# Fitting a nanobody to an XRE family regulator

How does a binder grip a surface that mixes greasy side chains, charged groups and exposed backbone? This site, on an XRE family transcriptional regulator from Burkholderiales, offers leucine, methionine and alanine on its helices, glutamates beside them, and short connecting loops. Covering the nonpolar parts releases water, but any polar group buried along the way needs a new partner.

Target sequence: MQSSRLNPPAQKDLRRAFAEAIVERRNELAVSQEMLAEACDLSVSYVSLLERGQRNLTVYSAAKLAAALGMQTSQLVLLAEAKLKNLKRQ

Starting nanobody (VHH): EVQLVESGGGLVQPGGSLRLSCAASGRTSSIYLMGWFRQAPGQEREFVALIFVGNGVTDYSDSAKGRFTISRDNAKNTVYLQMNSLKPEDTGVYFCAANLYGSPKPYYWGQGTQVTVSS

Folding the sequences together gives this model.
């Protein structure tokens, strides 16, 4: 059983991983939360909550955020997965 | 990839004005975001102004707001920075930056153009 099952990340860790990925990429671009929200047609408060790990990211919102950050959706997911590995340190 | 060439830098007295230009060439159809950063000796490169190519949304650093204006000529793939009311603390090398959609790099950079504000 354990050897054949995936160990999915905790919801809190996944939220934090995506939050960190978005913050990192936005800071690399020097894009403000306000500028990002306007580019995505999302509210600034929603972007802020995502960056604090306080909201689940829908696939569609992830696609909009990735595009505004100059990335394919898959690239944002890969960045988040890298953050997730760091959060799961033993 | 993309090449960025800045021009328009120079020596100016406090209170003066300069207009910087950045011409992009190469894979310009993928450019999504352009802007200006600056670096004084011994300091980290800092954000000055950004513009989204598609919708023209802009943002400015606190030090640039009200004095600097970023604009873009989409037909020429050229971005401008109009700098007014220049102060000695604006002195530094000004770098053009462009983000290409899907690129692993956050920005491609130009060579920089020197701006010196001094009496």
């Amino acid at each position: 059983m354990q050897s054949s099952r995936l160990n999915p990340p905790a919801q809190k860790d996944l939220r934090r991983a995506f939050a960190e990925a978005i913050v990192e990429r936005r800071n690399e671009l020097a894009v403000s939360q306000e500028m990002l929200a306007e580019a995505c047609d999302l509210s600034v408060s929603y972007v802020s909550l995502l960056e604090r790990g306080q909201r689940n990211l829908t696939v569609y919102s992830a696609a909009k955020l990735a595009a505004a950050l100059g990335m394919q959706t898959s690239q944002l997911v890969l960045l988040a997965e890298a953050k997730l590995k760091n959060l799961k340190r033993q | 990839e993309v090449q960025l060439v800045e021009s328009g830098g120079g020596l100016v007295q406090p209170g003066g004005s300069l207009r910087l230009s950045c011409a992009a060439s190469g894979r310009t159809s993928s450019i999504y975001l352009m802007g200006w950063f600056r670096q004084a000796p011994g300091q980290e490169r800092e954000f000055v102004a950004l513009i989204f190519v598609g919708n023209g949304v802009t943002d400015y650093s606190d030090s640039a707001k009200g004095r600097f204006t970023i604009s873009r000529d989409n037909a020429k793939n050229t971005v401008y920075l109009q700098m007014n009311s220049l102060k000695p603390e604006d002195t530094g090398v000004y770098f053009c930056a462009a983000n290409l959609y899907g690129s692993p790099k956050p920005y491609y950079w130009g060579q920089g153009t020197q701006v010196t504000v001094s009496s």

The structures and the effect of each sequence change are inferred by computation, not measured. Residues are numbered sequentially along each chain, not by an antibody scheme.

At the outset, the binder's CDR1 meets target L29, A67 and A68, and its framework residues F37 and F47 cover target A30. CDR2 lies along the target's A30 to A39 stretch, while CDR3 reaches E28, L29 and the G70 to Q75 region. Each step makes substitutions in the working design, the best so far, and is compared with it.

## Step 1: D59Y/G102A

Problem: Binder D59, in CDR2, hydrogen-bonds to target S32 and rests against M35. Binder G102, in CDR3, hydrogen-bonds through its backbone to target G70 and Q75. Is D59Y/G102A predicted to be favourable or unfavourable for binding?

Solution: Strongly unfavourable. The variant has no reliable modelled placement. Tyrosine removes a compact hydrogen-bond acceptor and alanine may crowd a close backbone approach, but either could be responsible. The starting sequence remains the working design.

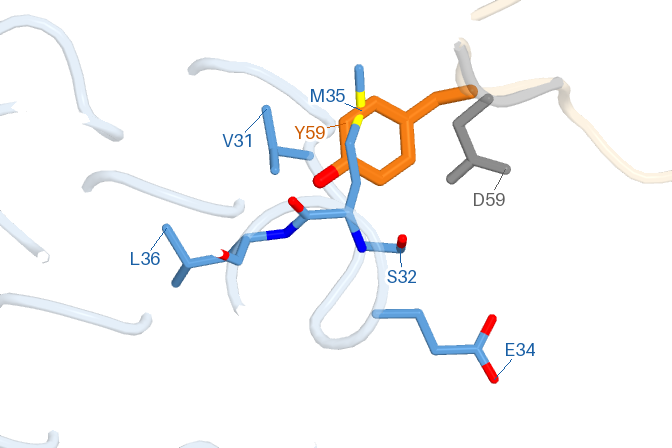
D59Y, overlaid on the earlier pose near target S32 and M35, with the old side chain gray, the new one orange and target residues blue. In every panel, a dashed line is a polar contact in that particular model; the text goes by what most predictions agree on, which may be fewer bonds.

## Step 2: L33Q

Problem: Binder L33, in CDR1, lies against target L29. What verdict describes the predicted binding consequence of L33Q?

Solution: Decline. It is a large one, leaving the pose uncertain. Glutamine probably serves poorly because it brings a polar amide to a leucine that cannot hydrogen-bond with it. L33 stays.

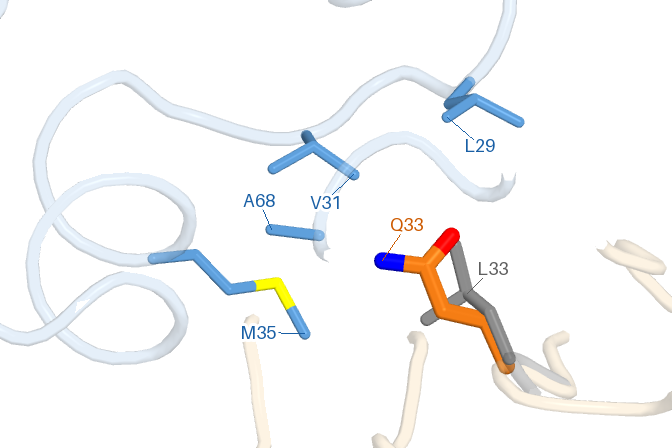
L33Q, overlaid on the earlier pose beside target L29, V31 and M35.

## Step 3: D59A/Y107N

Problem: Binder D59 bonds to target S32. Binder Y107, in CDR3, covers target L29 and hydrogen-bonds to its backbone. Is D59A/Y107N expected to be affinity-enhancing, affinity-reducing or affinity-neutral?

Solution: Sharply affinity-reducing in the prediction, with no dependable pose. Alanine cannot replace the carboxylate, and asparagine offers little of the ring's nonpolar surface. The two effects cannot be separated, and neither substitution is kept.

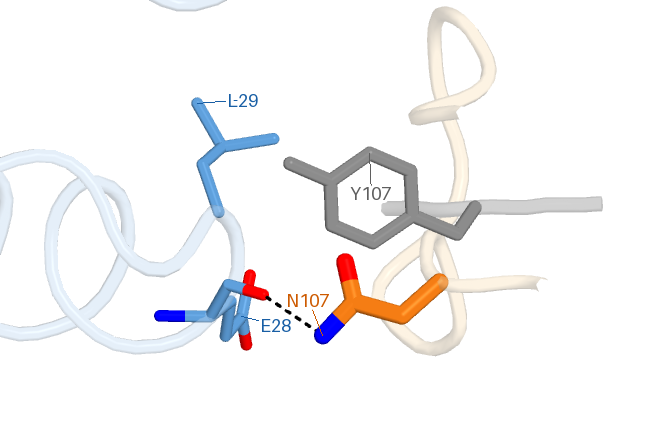
Y107N with target E28 and L29.

## Step 4: D59F

Problem: Binder D59 touches target M35 as well as bonding to S32. Is predicted binding lost with D59F?

Solution: Yes, it plainly declines. F59 contacts target M35 and E38, but the S32 bond is gone. Binder F47 shifts from target A30 to M35, and binder L50 loses target V31 and M35. The ring seems to cost both a polar anchor and the fit of its neighbours, so D59 stays.

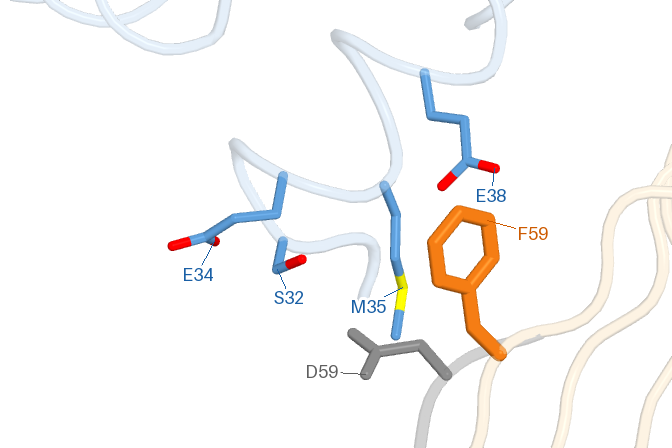
D59F among target S32, E34, M35 and E38.

## Step 5: F52L

Problem: Binder F52, in CDR2, sits against target M35 and A39. Does the prediction make F52L favourable or unfavourable for binding?

Solution: Neither; it looks neutral. L52 reaches the same target residues, suggesting that nonpolar bulk matters more here than aromaticity. With no clear gain, the working design keeps F52.

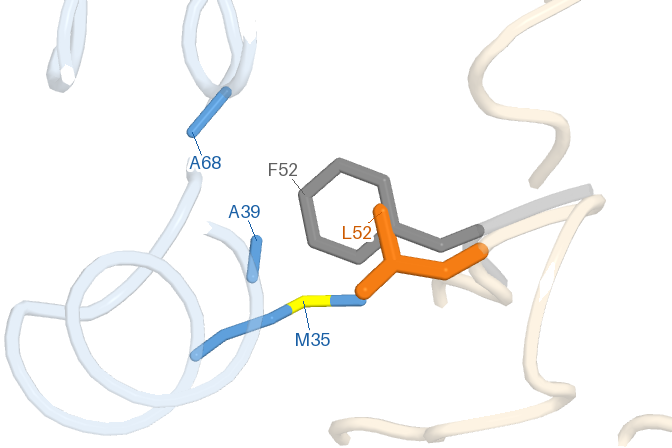
F52L near target M35, A39 and A68.

## Step 6: Y101I

Problem: Binder Y101, in CDR3, spreads over target G70, M71 and Q72 and hydrogen-bonds to the M71 backbone. What is the modelled binding consequence of Y101I?

Solution: Decline. The drop is steep, and the binder cannot be placed with confidence. Short, branched isoleucine probably cannot reproduce the reach, flat face and hydrogen bonding of tyrosine along this loop. Y101 is retained.

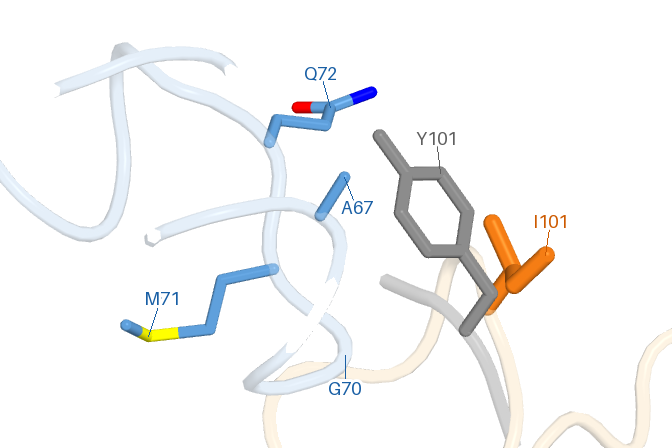
Y101I, overlaid on the earlier pose beside target G70, M71 and Q72.

## Step 7: Y32F/L33V

Problem: In CDR1, binder Y32 contacts target A67 and A68 and hydrogen-bonds to the A67 backbone, while binder L33 meets target L29. Which predicted category fits Y32F/L33V: affinity-enhancing, affinity-reducing or affinity-neutral?

Solution: Plainly affinity-reducing, as modelled. F32 lacks the hydrogen bond and lies against target L29, L69 and G70 instead, while V33 makes no consistent target contact. Either the relocated ring or the shortened side chain could explain the result. The pair is dropped.

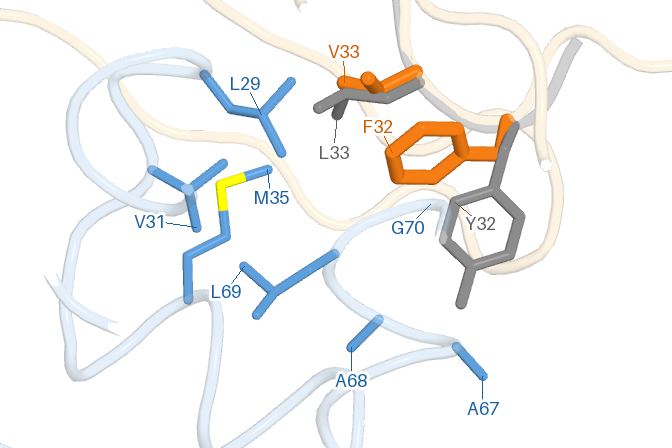
Y32F/L33V near target L29 and the A67 to G70 stretch.

## Step 8: D59F/L100F

Problem: Binder D59 engages target S32 and M35, whereas binder L100, in CDR3, only grazes target G70. Is binding expected to be lost with D59F/L100F?

Solution: Yes, predicted binding falls heavily, and no trustworthy pose emerges. D59F alone gives a milder setback in step 4, so the ring at 100 appears to add harm in this pairing, though the contacts do not show how. Neither is kept.

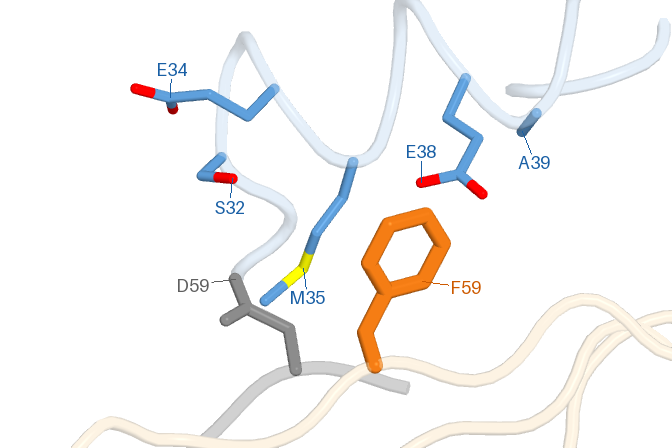
D59F with target S32, M35 and E38.

## Step 9: S103G

Problem: Binder S103, in CDR3, has only marginal contact with target R25 and G70. State whether S103G is predicted to be favourable or unfavourable for binding.

Solution: Neither; it appears neutral. G103 just brushes target G70 and Q75, so the serine side chain seems to contribute little. The working design still carries S103.

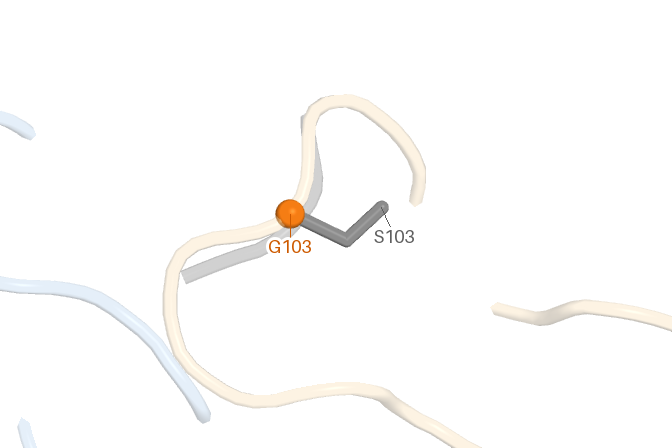
S103G, with no target residue close enough to be drawn.

## Step 10: L33V

Problem: Binder L33 makes its leucine-to-leucine contact with target L29. Describe the computed binding consequence of L33V on its own.

Solution: Decline. It is severe, with no settled pose. Valine is nonpolar but a carbon shorter and probably fails to reach L29. The milder result in step 7 hints that F32, which touches L29 there, partly compensates. L33 remains.

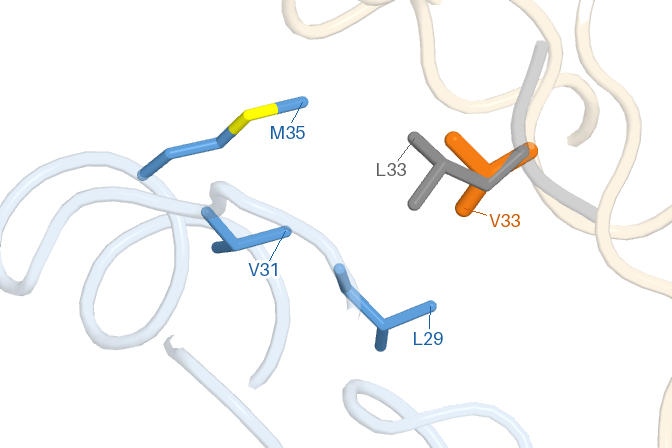
L33V facing target L29, V31 and M35.

## Step 11: G102D/Y107K

Problem: The backbone of binder G102 bonds to target G70 and Q75, and binder Y107 covers target L29. Categorise the prediction for G102D/Y107K: affinity-enhancing, affinity-reducing or affinity-neutral.

Solution: Strongly affinity-reducing, with the modelled pose left in doubt. Aspartate adds bulk and charge where backbones meet, and lysine replaces a ring with a flexible, charged chain. Either could disrupt the fit, and both are discarded.

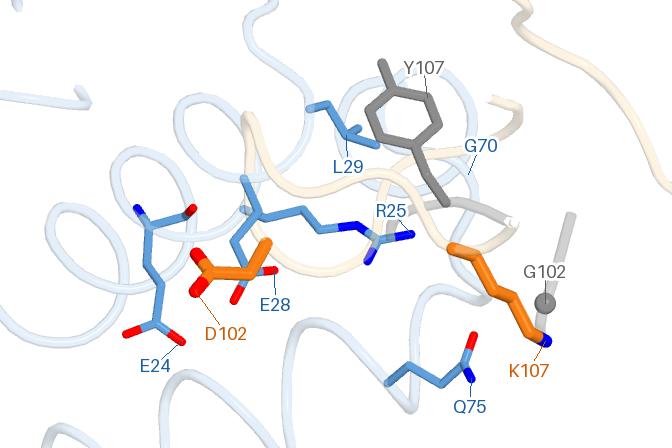
G102D/Y107K, overlaid on the earlier pose near target E28, L29, G70 and Q75.

## Step 12: V57L/Y107I

Problem: Binder V57, in CDR2, touches target M35 and E38, while binder Y107 rests on target L29 and bonds to its backbone. Does the model predict lost binding with V57L/Y107I?

Solution: Yes, a large decline, without a credible pose. Both new side chains are nonpolar, so greasiness alone seems insufficient. The missing ring at 107 or the altered branching at 57 may be responsible. The working design is unchanged.

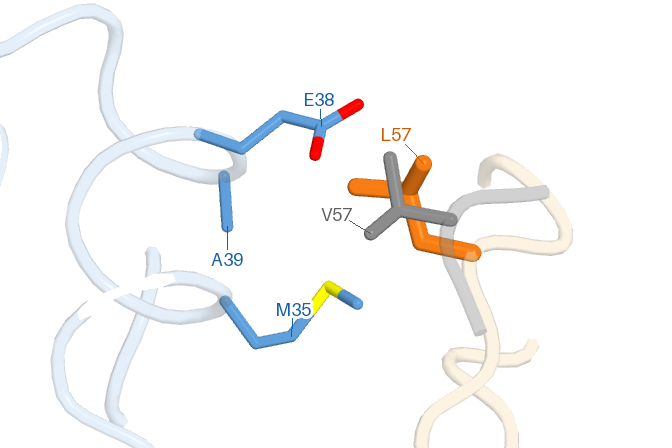
V57L beside target M35, E38 and A39.

## Step 13: Y101F/G102S

Problem: Binder Y101 and G102 together hold target G70 to Q72 and Q75, hydrogen-bonding to G70, M71 and Q75. Is Y101F/G102S expected to be favourable or unfavourable for binding?

Solution: Very unfavourable in the prediction, which finds no convincing placement. Phenylalanine keeps the ring but lacks the hydroxyl, and serine adds a side chain where there was none. Their shares of the loss are unknown, and neither is adopted.

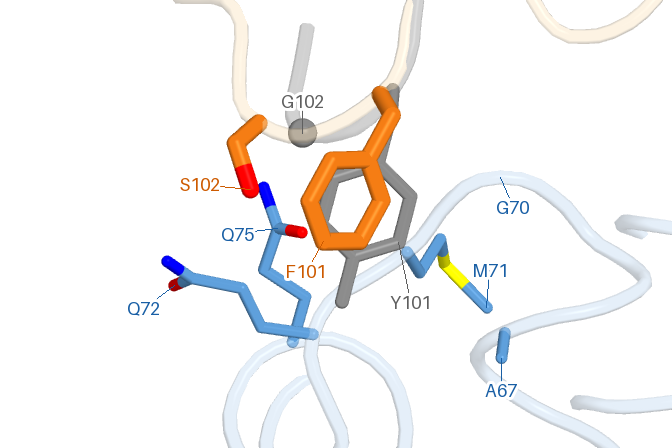
Y101F/G102S, overlaid on the earlier pose along target G70, M71, Q72 and Q75.

## Step 14: N99S

Problem: Binder N99, in CDR3, presses against target L29. What verdict describes the predicted binding consequence of N99S?

Solution: Improvement. The gain is clear, although S99 only skims target R25 and L29, and binder Y32 loses its contact with target A68. The contacts do not explain it; perhaps removing an amide from beside the leucine lets the loops settle. N99S enters the working design.

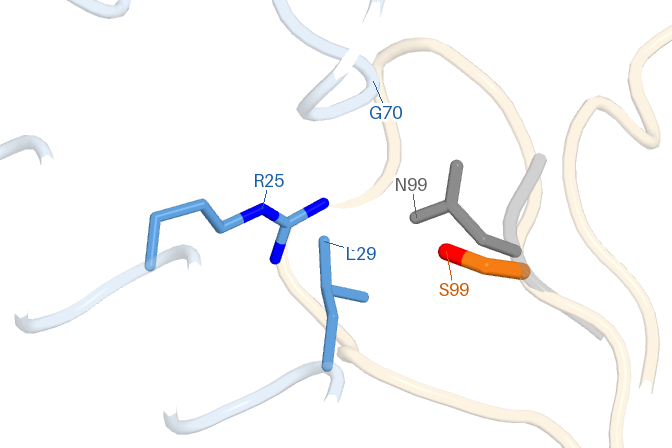
N99S near target R25, L29 and G70.

## Step 15: L33G

Problem: With S99 in place, binder L33 still contacts target L29. Is L33G computed to be affinity-enhancing, affinity-reducing or affinity-neutral?

Solution: Heavily affinity-reducing in the model, with no well-defined pose. Glycine removes the contacting side chain and may loosen CDR1. Together with glutamine and valine, it suggests a need for both length and nonpolar character. L33 stays.

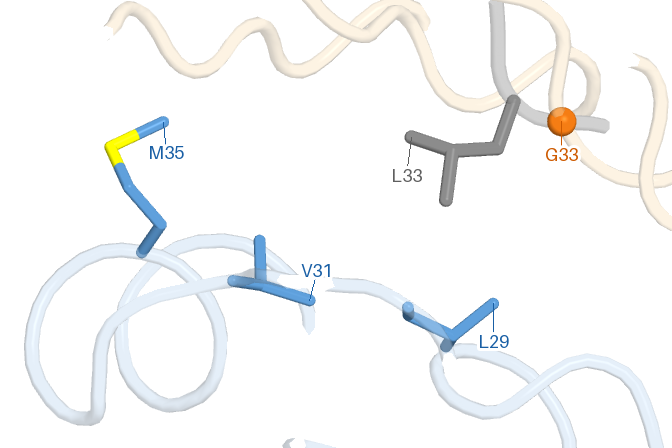
L33G opposite target L29, V31 and M35.

## Step 16: Y32F/V57I

Problem: In the current working design, binder Y32 lies against target L69 and G70 and hydrogen-bonds to the L69 backbone. Binder V57 touches target E38. Is predicted binding lost with Y32F/V57I?

Solution: No, it is plainly gained. F32 keeps L69 and G70 without the hydrogen bond, and I57 reaches target A39 as well as E38. The ring may be enough at 32, and isoleucine may fill more space while preserving valine's branching. Neither can be credited alone, and both join S99 in the working design.

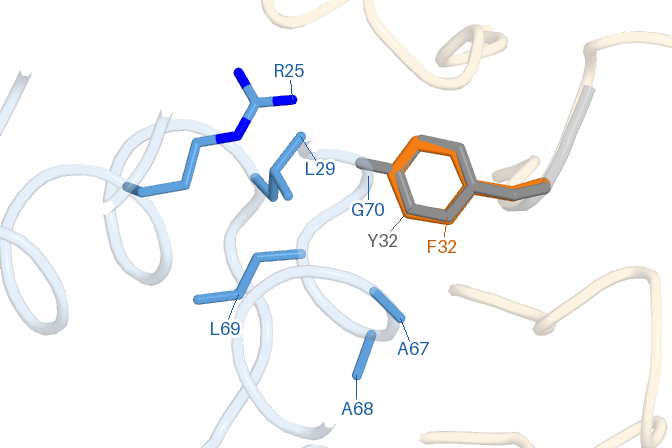
Y32F near target L29, A68, L69 and G70.

## Step 17: Y107F

Problem: Binder Y107 continues to cover target L29 and hydrogen-bond to its backbone. State whether Y107F is modelled as favourable or unfavourable for binding.

Solution: Clearly favourable in the prediction. F107 stays on L29 without the hydrogen bond, and binder F52 gains contact with target V31. The ring appears to be the useful part, while the hydroxyl may not repay the cost of shedding water. This fits the losses with asparagine, lysine and isoleucine, though each came with another substitution. Y107F is carried forward.

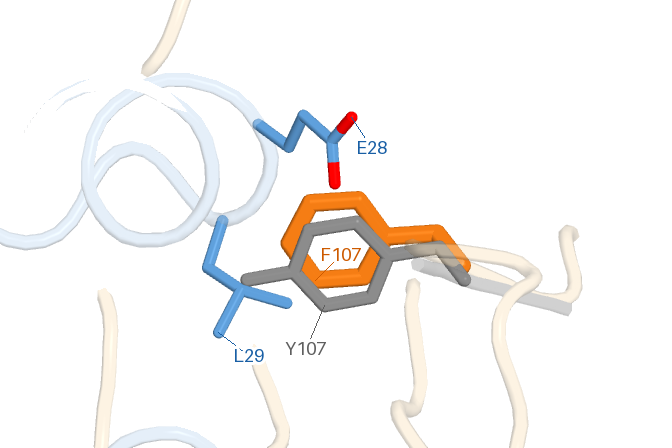
Y107F beside target E28 and L29.

## Step 18: L33V/Y101E

Problem: Binder L33 meets target L29, and binder Y101 spans target G70 to Q72, bonding to the M71 backbone. Give a verdict on the expected binding consequence of L33V/Y101E.

Solution: Decline. The predicted loss is large. V33 has no lasting target contact, and E101 merely brushes G70, so both patches lose their cover. L33V is harmful alone in step 10, which leaves glutamate's share uncertain. Neither substitution is kept.

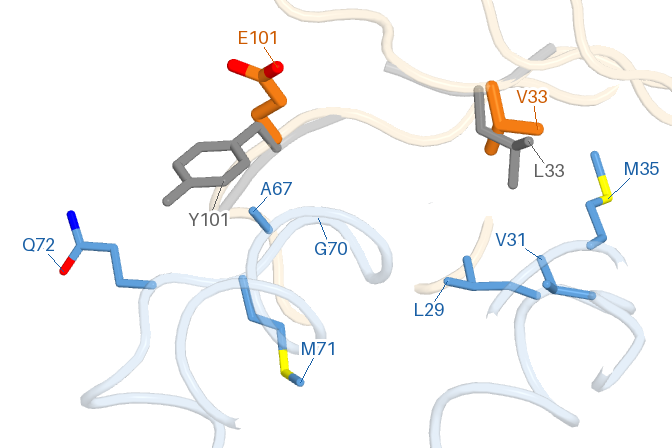
L33V/Y101E with target L29, G70, M71 and Q72.

## Step 19: G102I

Problem: Binder G102 still uses its backbone to hydrogen-bond with target G70 and Q75. Is G102I predicted to be affinity-enhancing, affinity-reducing or affinity-neutral?

Solution: Strongly affinity-reducing, and the computed pose is unreliable. A branched side chain probably blocks the close approach or disfavours the loop's shape. This single substitution supports a need for glycine, consistent with the paired alanine, aspartate and serine variants. G102 stays.

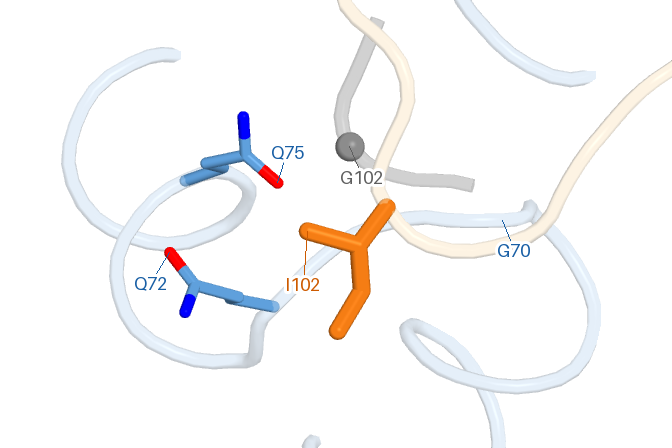
G102I near target G70, Q72 and Q75.

## The resulting design: Y32F/V57I/N99S/Y107F

The best design overall is the one reached in step 17. Its predicted binding is far better than that of the start, and its interface is modelled with confidence. In this complex, binder F32 also touches target L29, and the backbone of binder S103 hydrogen-bonds to target R25.

Final sequence: EVQLVESGGGLVQPGGSLRLSCAASGRTSSIFLMGWFRQAPGQEREFVALIFVGNGITDYSDSAKGRFTISRDNAKNTVYLQMNSLKPEDTGVYFCAASLYGSPKPFYWGQGTQVTVSS

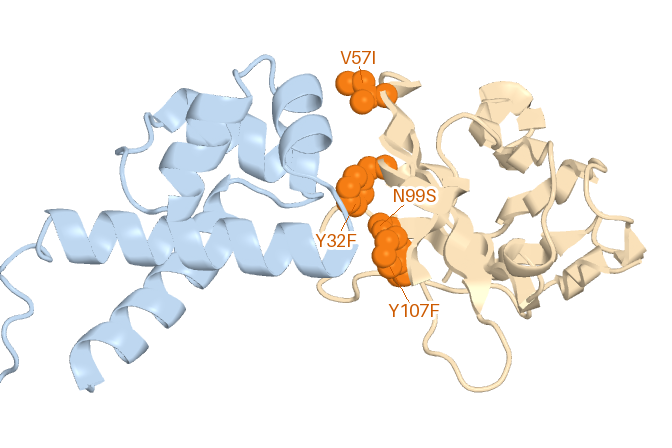
The whole final complex, with the target pale blue, the binder pale orange and side chains that differ from the start shown as orange spheres.

## What this target wants from a binder

The predictions favour nonpolar cover around target L29: leucine at binder position 33, phenylalanine at 107, and a ring at 32, where phenylalanine does well alongside I57. At neighbouring 99, small serine is preferred to asparagine.

Along target A30 to A39, the modelled interface rests on binder F37, F47 and L50, which are untested, and on nonpolar side chains at 52 and 57. Leucine and phenylalanine serve about equally at 52. Position 59 favours aspartate, which can hydrogen-bond to target S32.

At the target's G70 to Q72 loop, the predictions favour tyrosine at binder 101 and glycine at 102, whose backbone bonds to target G70 and Q75. Position 103 accepts serine or glycine.

They argue against shortening L33 or making it polar, replacing Y101 with isoleucine, or putting a ring at 59. Every variant with a side chain at 102 or without a ring at 107 also fares poorly, although most of that evidence comes from pairs. Hydrogen bonds need judging individually: the predictions favour keeping those of D59, Y101 and G102, while those of Y32 and Y107 appear dispensable.